Designing a minibinder against a Bacteroidales HEAT repeat protein

A tryptophan sits beside a phenylalanine on one side of this site, in a HEAT repeat domain-containing protein from Bacteroidales. The rest of the mostly helical surface mixes nonpolar residues with many arginines. All structures here were computed, and each mutation's effect was inferred from the modelled interface rather than measured.

Target sequence: MNLKTQLSKRIGMNQVRQLLLHVGGDEKSIKELYDLIFEEDVTTSFQALWVCTHLNEEDNRLLFDKQNQLIDLVMNSTHTGQRRILLNVLCRQPVPEEFRTDFLDFCLERMMSKQELPATQMLCMKLAYEMCRHIPELLQEYRNLIEIMEPDLLSPAVRAVRRNIYKAITKKRGILKQ

Starting binder, 66 residues: GFFDYDFEAMSPEEQRAFVKEWAEEFGLEPSVKLTEEEWNSLSPEERAEVLKEQYAALKEFAEFIQ

Predicted structure:
Amino acid sequence: MNLKTQLSKRIGMNQVRQLLLHVGGDEKSIKELYDLIFEEDVTTSFQALWVCTHLNEEDNRLLFDKQNQLIDLVMNSTHTGQRRILLNVLCRQPVPEEFRTDFLDFCLERMMSKQELPATQMLCMKLAYEMCRHIPELLQEYRNLIEIMEPDLLSPAVRAVRRNIYKAITKKRGILKQ
Amino acid sequence: GFFDYDFEAMSPEEQRAFVKEWAEEFGLEPSVKLTEEEWNSLSPEERAEVLKEQYAALKEFAEFIQ
């Protein structure tokens, strides 16, 4: 099966499920799928990412050492849908102890932007928290930033996540699944 | 599929289930998921607004893949 040919054309959920059955447990196919994320054709890239969001836990771990390329892509993407699905993939990965400060700056900027969708703001808030939470000076800066967010101007979902982050800070806990 | 349903006609409970099921289907759980604690802390009016936001995000994705 040629993944590039299939992903270069519009697919639906049935095709996503069929592709997952094909690549599941097969490291070579998963690496091929990952490479297609970086194709210049946005449709191919987006649909490869869409399949990646459905990988089981074991297969998803194969993507963890590729995080820097995904970060470069999300920071340079001009496609709103591609950025959002990339952030979803990144939320399914662990945040390394030596995270990228340029990615932190990206997330801090986007979580504060009125031009971003609430879903994007929430993802950026969570990722930025996870990068900051183990470093006291960064955590204090993060806390100061969410404090100046005017609650009445936030969407209700963003406001709820903001409240949960305050609780997470108090309880010294993470807010992402890994 | 997604567009076969009248979201506005659903009860709040049905709307929440709809959003959860389609977010899982689209691979967008991180984009819409609130914890039970977060959800339970919302007023009924806030919950209605959250559900509309979540639906709008899923609709955008559904339109993109259409």
């Amino acid at each position: 099966m040629n993944l590039k040919t299939q992903l270069s054309k519009r697919i639906g959920m049935n095709q996503v499920r069929q592709l997952l059955l094909h690549v599941g447990g097969d490291e070579k196919s998963i690496k091929e799928l990952y490479d297609l994320i970086f194709e210049e054709d946005v449709t191919t890239s987006f649909q490869a990412l869409w399949v990646c969001t459905h990988l089981n836990e074991e297969d998803n771990r194969l993507l963890f050492d590729k995080q820097n390329q995904l970060i470069d892509l999300v920071m340079n993407s001009t496609h709103t849908g591609q950025r959002r699905i990339l952030l979803n993939v990144l939320c399914r990965q662990p945040v390394p102890e030596e995270f990228r400060t340029d990615f932190l700056d990206f997330c801090l900027e986007r979580m504060m932007s009125k031009q971003e969708l609430p879903a994007t703001q929430m993802l950026c808030m969570k990722l930025a928290y996870e990068m900051c939470r183990h470093i006291p000076e960064l955590l204090q800066e993060y806390r100061n930033l969410i404090e100046i967010m005017e609650p009445d101007l936030l969407s209700p979902a963003v406001r709820a996540v903001r409240r949960n982050i305050y609780k997470a800070i108090t309880k010294k806990r993470g807010i992402l699944k890994q | 599929g997604f567009f076969d349903y009248d979201f506005e006609a659903m009860s709040p409970e049905e709307q929440r289930a709809f959003v959860k099921e389609w977010a899982e289907e689209f691979g967008l759980e991180p984009s819409v998921k609130l914890t039970e604690e977060e959800w339970n802390s919302l007023s009924p009016e806030e919950r209605a607004e959250v559900l509309k936001e979540q639906y709008a995000a899923l609709k955008e994705f559904a339109e993109f893949i259409q």

In the starting model, binder Phe61, Phe64 and Ile65 lay against the target's aromatic patch of Phe46 and Trp50. Glutamates along the binder formed salt bridges with basic target residues.

Candidate 1. Binding strength for the Glu24Asp, Glu25Asp and Ala57Gly variant was predicted to be far lower than for the starting design. No reliable pose emerged. Binder Glu25 had touched target Met13 and paired with Arg17, while Glu24 only grazed His54 and the Ala57 backbone hydrogen-bonded to Arg84. Aspartate may have been too short, or glycine may have loosened the third helix.

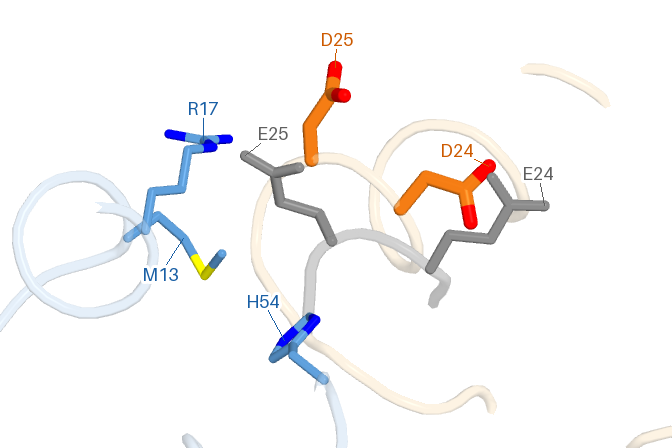
Glu25Asp and Glu24Asp, overlaid on the earlier pose near target Met13, Arg17 and His54, with old side chains gray, new ones orange and target residues blue. The close-ups each come from a single predicted structure, whose polar contacts are dashed; only those that persist from model to model count as bonds in the text.

Candidate 2. The predicted verdict on Glu24Phe, Glu46Lys and Phe64Met was greatly reduced binding. The variant could not be placed with confidence. Binder Glu46 had paired with target Arg159, Phe64 had rested against Phe46 and His79, and Glu24 had contributed little contact. Lysine facing arginine suggested repulsion, although the mutations were not separated.

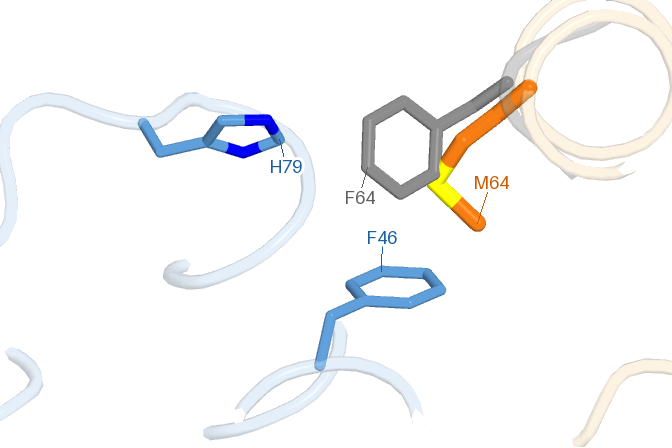
Phe64Met, overlaid on the earlier pose near target Phe46 and His79.

Candidate 3. Next to the best design so far, still the starting one, the Ala57Val variant was predicted to bind about equally well. In the third helix, valine leaned against target Arg84, replacing alanine's backbone hydrogen bond. Binder Leu42 reached target Pro156, but binder Glu37 lost its salt bridge to Arg173. Gains and losses may have cancelled, and the mutation was not kept.

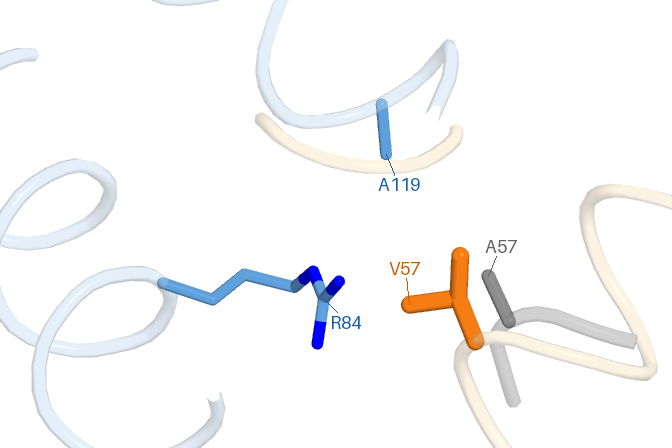
Ala57Val with target Arg84 and Ala119.

Candidate 4. Swapped into the best design so far, Leu28Lys, Lys33Ala and Phe64Leu impaired predicted binding. Binder loop position 28 stayed marginal, and Ala33 gained a backbone hydrogen bond to target Lys126. Leu64 kept target Phe46 but lost His79, and binder Ser31 lost its backbone bond to target Asn88. These losses may have contributed, as may the added positive charge near target Arg84.

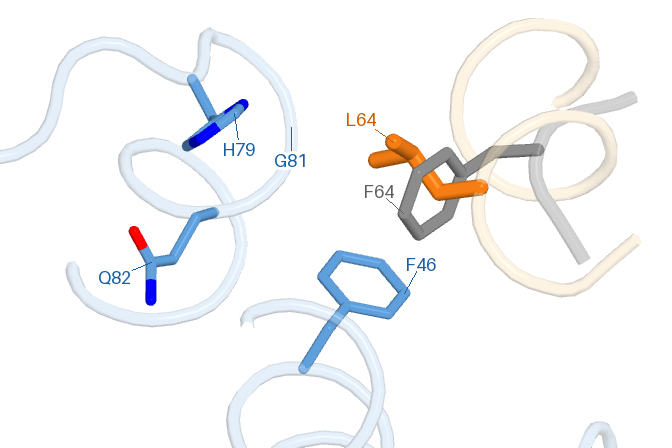
Phe64Leu with target Phe46, His79, Gly81 and Gln82.

Candidate 5. Modelled binding strength for the Glu37Lys, Glu38Lys and Glu60Lys variant seemed far lower than for the best design so far. Its position on the target was uncertain. In the binder's second helix, Glu37 had paired with target Lys167 and Arg173, and Glu38 had hydrogen-bonded to Asn164. Binder Glu60 had paired with Arg84. Reversing these charges probably turned attraction into repulsion.

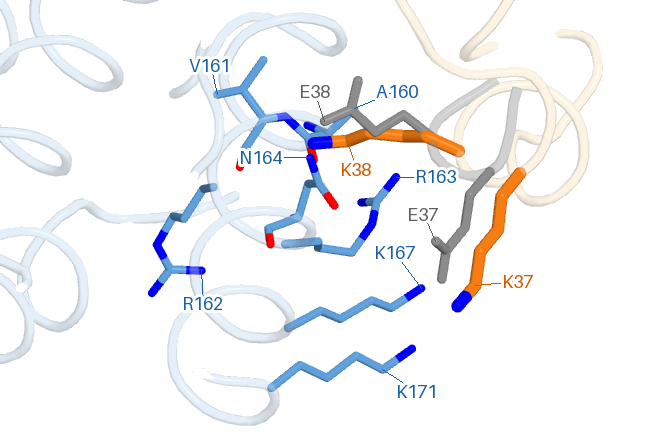
Glu38Lys and Glu37Lys, overlaid on the earlier pose near target Ala160, Arg163, Asn164 and Lys167.

Candidate 6. The computed verdict on Glu49Lys was sharply reduced binding. This mutation alone left no dependable pose. Glu49, in the binder's third helix, had only rested against target Pro156, which did not explain so large an effect. Its charge may have mattered, with target Arg159 nearby.

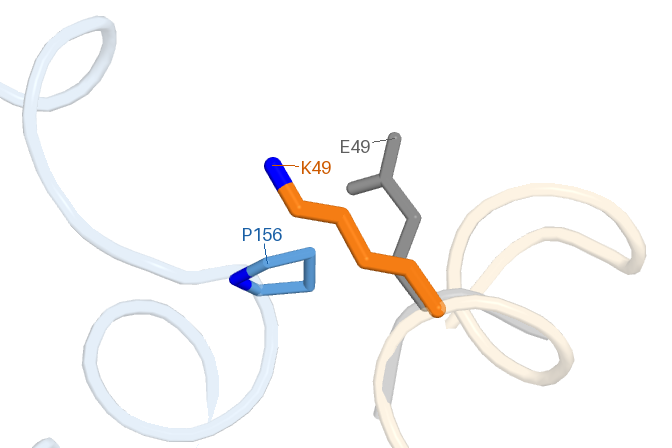
Glu49Lys with target Pro156.

Candidate 7. Next to the best design so far, the Glu38Lys, Leu42Lys and Glu46Arg variant was expected to bind far worse. Again no trustworthy pose was found. Binder Glu38 had met target Ala160 and Asn164, Leu42 had brushed Pro156, Ala160 and Arg163, and Glu46 had paired with Arg159. Every mutation brought positive charge toward this basic helix, a likely mismatch.

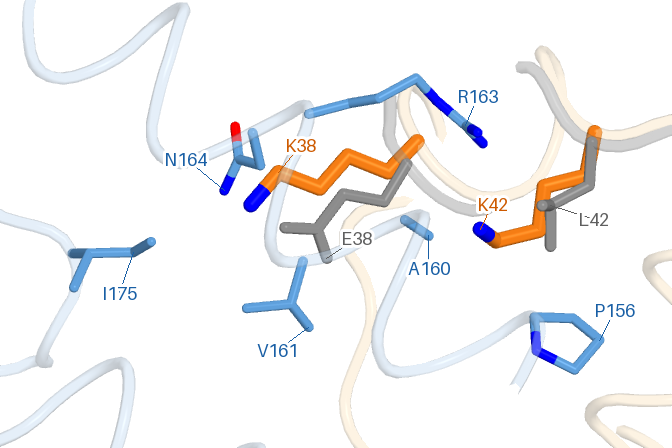
Glu38Lys and Leu42Lys, overlaid on the earlier pose near target Pro156, Ala160, Arg163 and Asn164.

Candidate 8. Introduced together, Glu8Asp, Glu21Lys and Lys33Leu boosted predicted binding. Binder positions 8 and 21 had no lasting target contact before or after. Lys33 had skimmed target Met122 and Lys126, while Leu33 skimmed only Met122. Elsewhere, binder Phe26 replaced Glu25 against target Met13, and the Phe64 backbone bonded to Arg10. Removing a lysine near Lys126 may have eased repulsion, but the contacts gave no clear explanation. All three mutations were carried forward.

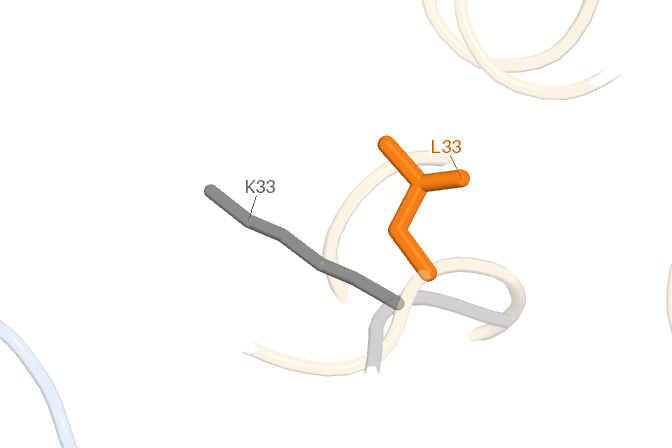
Lys33Leu, with no target residue close enough to be drawn.

Candidate 9. Predicted binding strength for the Ala57Val variant was higher than for the best design so far. Alanine had hardly reached target Arg84 in this background, whereas valine lay against it. Binder Leu42 again met target Pro156, and binder Glu25 took over from Phe26 at Met13 and Trp50. Unlike in candidate 3, no salt bridge was lost, which may account for the difference. Val57 was kept.

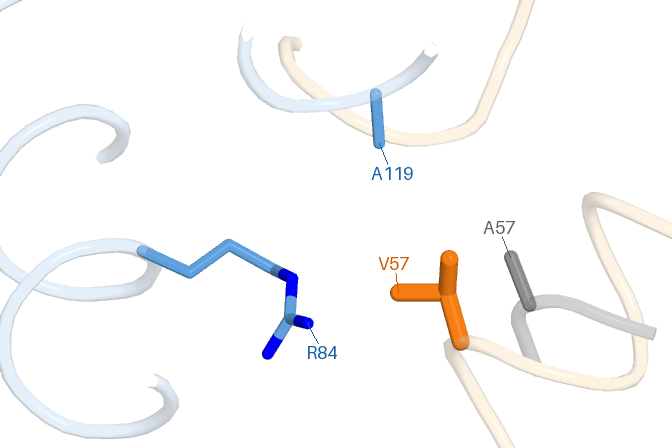
Ala57Val with target Arg84 and Ala119.

Candidate 10. The modelled verdict on Glu49Lys, in this newer background, was reduced binding. The drop was smaller than in candidate 6, and lysine touched target Pro156 just as glutamate had. With that contact preserved, charge was again the likelier cause.

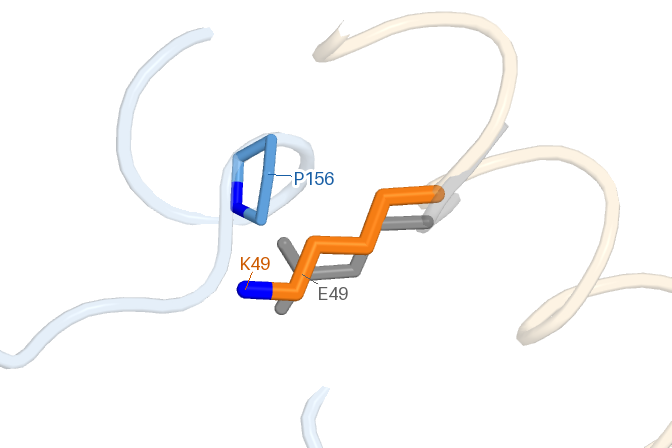
Glu49Lys with target Pro156.

Candidate 11. Next to the best design so far, the Val32Ile, Thr35His and Glu49Trp variant was predicted to bind far worse. In the binder's loop, Ile32 lost valine's faint contact with target Met122. His35 touched target Ile175 and hydrogen-bonded to its backbone, where threonine had only grazed Asn164. Trp49 still met Pro156. These contacts did not explain the drop, though losing the acid at position 49 fitted the earlier results.

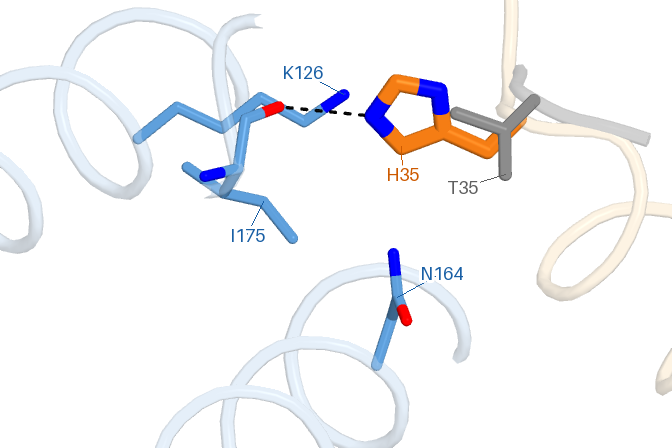
Thr35His with target Lys126, Asn164 and Ile175.

Candidate 12. Swapped into the best design so far, Glu60Leu severely impaired predicted binding. Glu60, in the binder's third helix, had formed a salt bridge with target Arg84, and leucine made no stable contact. Farther away, binder Glu25 lost target Met13 and Trp50, and binder Gly27 lost Arg92. This isolated mutation suggested that Arg84 needed an acidic partner.

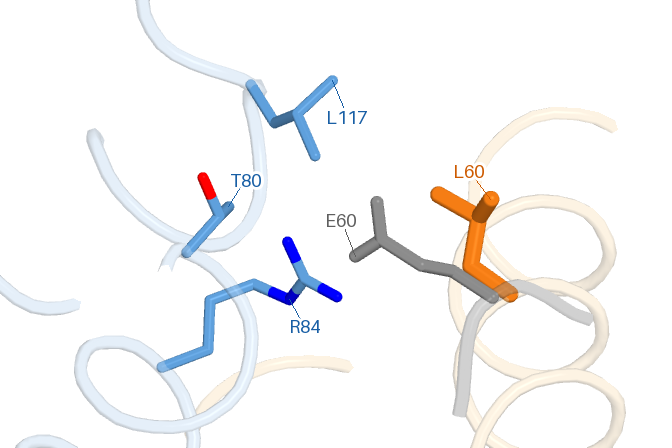
Glu60Leu with target Thr80, Arg84 and Leu117.

Candidate 13. Computed binding strength for the Glu38Asp variant seemed lower than for the best design so far. Binder Glu38 had paired with target Lys126 while lying across Ala160, Val161 and Asn164. Aspartate kept Ala160 and the hydrogen bond to Asn164, but lost the salt bridge and the other packing. The charge was unchanged, so the shorter reach was probably responsible.

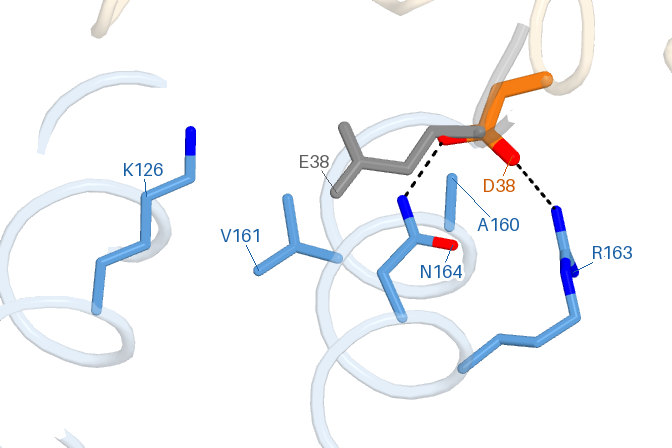
Glu38Asp with target Lys126, Ala160, Val161 and Asn164.

Candidate 14. The predicted verdict on Glu25Gln, Ser31Ile and Ile65Phe was much reduced binding. Binder Gln25 made only a hydrogen bond to target Arg17, in place of a salt bridge, and left Met13. Ile31 lay against target Arg84, Asn88 and Leu123 but gave up serine's hydrogen bonds to Asn88. Phe65 stayed on the aromatic patch and added target Gln47 and Arg10, while binder Val57 lost Arg84. The weakened polar interactions may have outweighed the new packing.

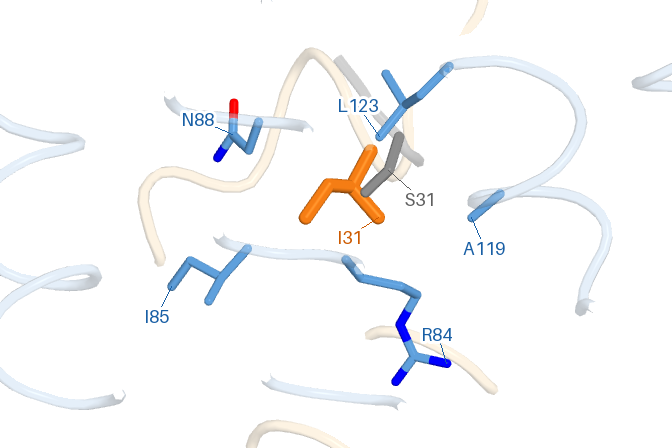
Ser31Ile with target Arg84, Asn88, Ala119 and Leu123.

Candidate 15. Next to the best design so far, the Pro30Gly, Val57Glu and Phe64Ala variant was predicted to bind better. The pose shifted. Binder Pro30 had lain against target Asn88, Cys91 and Arg92, whereas glycine only brushed Asn88 and Leu123. Ala64 gave up target Arg10, Phe46 and His79, but Glu57 formed a salt bridge with Arg84. Binder Leu28 moved onto Phe46, and Glu24 replaced Glu25 at Met13 and Arg17. A more flexible loop and the new charge pair may have favored this arrangement, though no mutation was isolated. All three were kept.

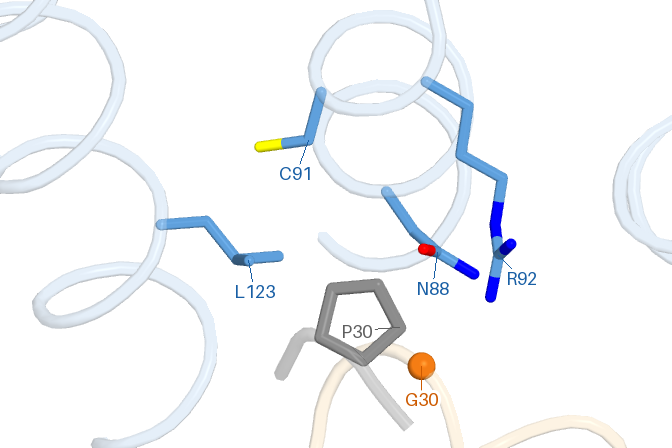
Pro30Gly with target Asn88, Cys91, Arg92 and Leu123.

Candidate 15 was the best design overall, with a confidently modelled interface and far better predicted binding than the start. It carried Glu8Asp, Glu21Lys, Pro30Gly, Lys33Leu, Ala57Glu and Phe64Ala.

Final binder: GFFDYDFDAMSPEEQRAFVKKWAEEFGLEGSVLLTEEEWNSLSPEERAEVLKEQYAELKEFAEAIQ

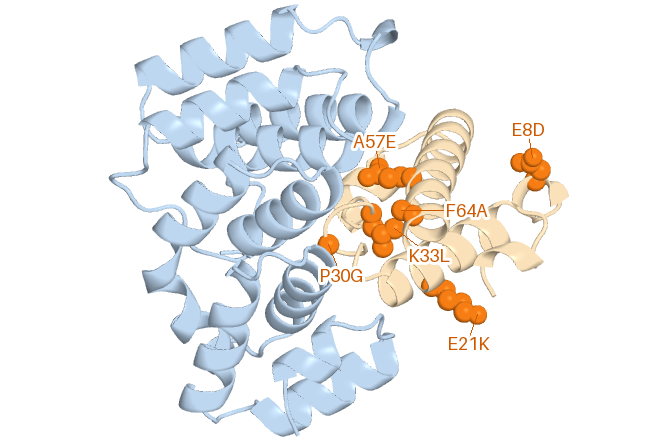
The final complex, with the target pale blue, the binder pale orange and side chains that differ from the start as orange spheres.

The predictions favored glutamates facing this target's basic residues. In the final model, binder Glu24 paired with target Arg17, Glu37 with Arg173, Glu38 with Lys126, Glu46 with Arg163, Glu49 with Arg159 and Glu57 with Arg84. Single mutations supported glutamate at positions 38 and 49 and, in the earlier pose, at 60. Binder Glu53 added hydrogen bonds to target Ser155 and the Ala157 backbone.

Nonpolar side chains suited the remaining patches, with binder Leu28 and Phe61 against target Phe46, Leu34 against Met122 and Ala157, and Val50 against Pro156. The large ring at binder position 64 was dispensable in the shifted pose. The predictions argued against placing lysine or arginine opposite the basic surface, shortening Glu38, or leaving target Arg84 without an acidic partner.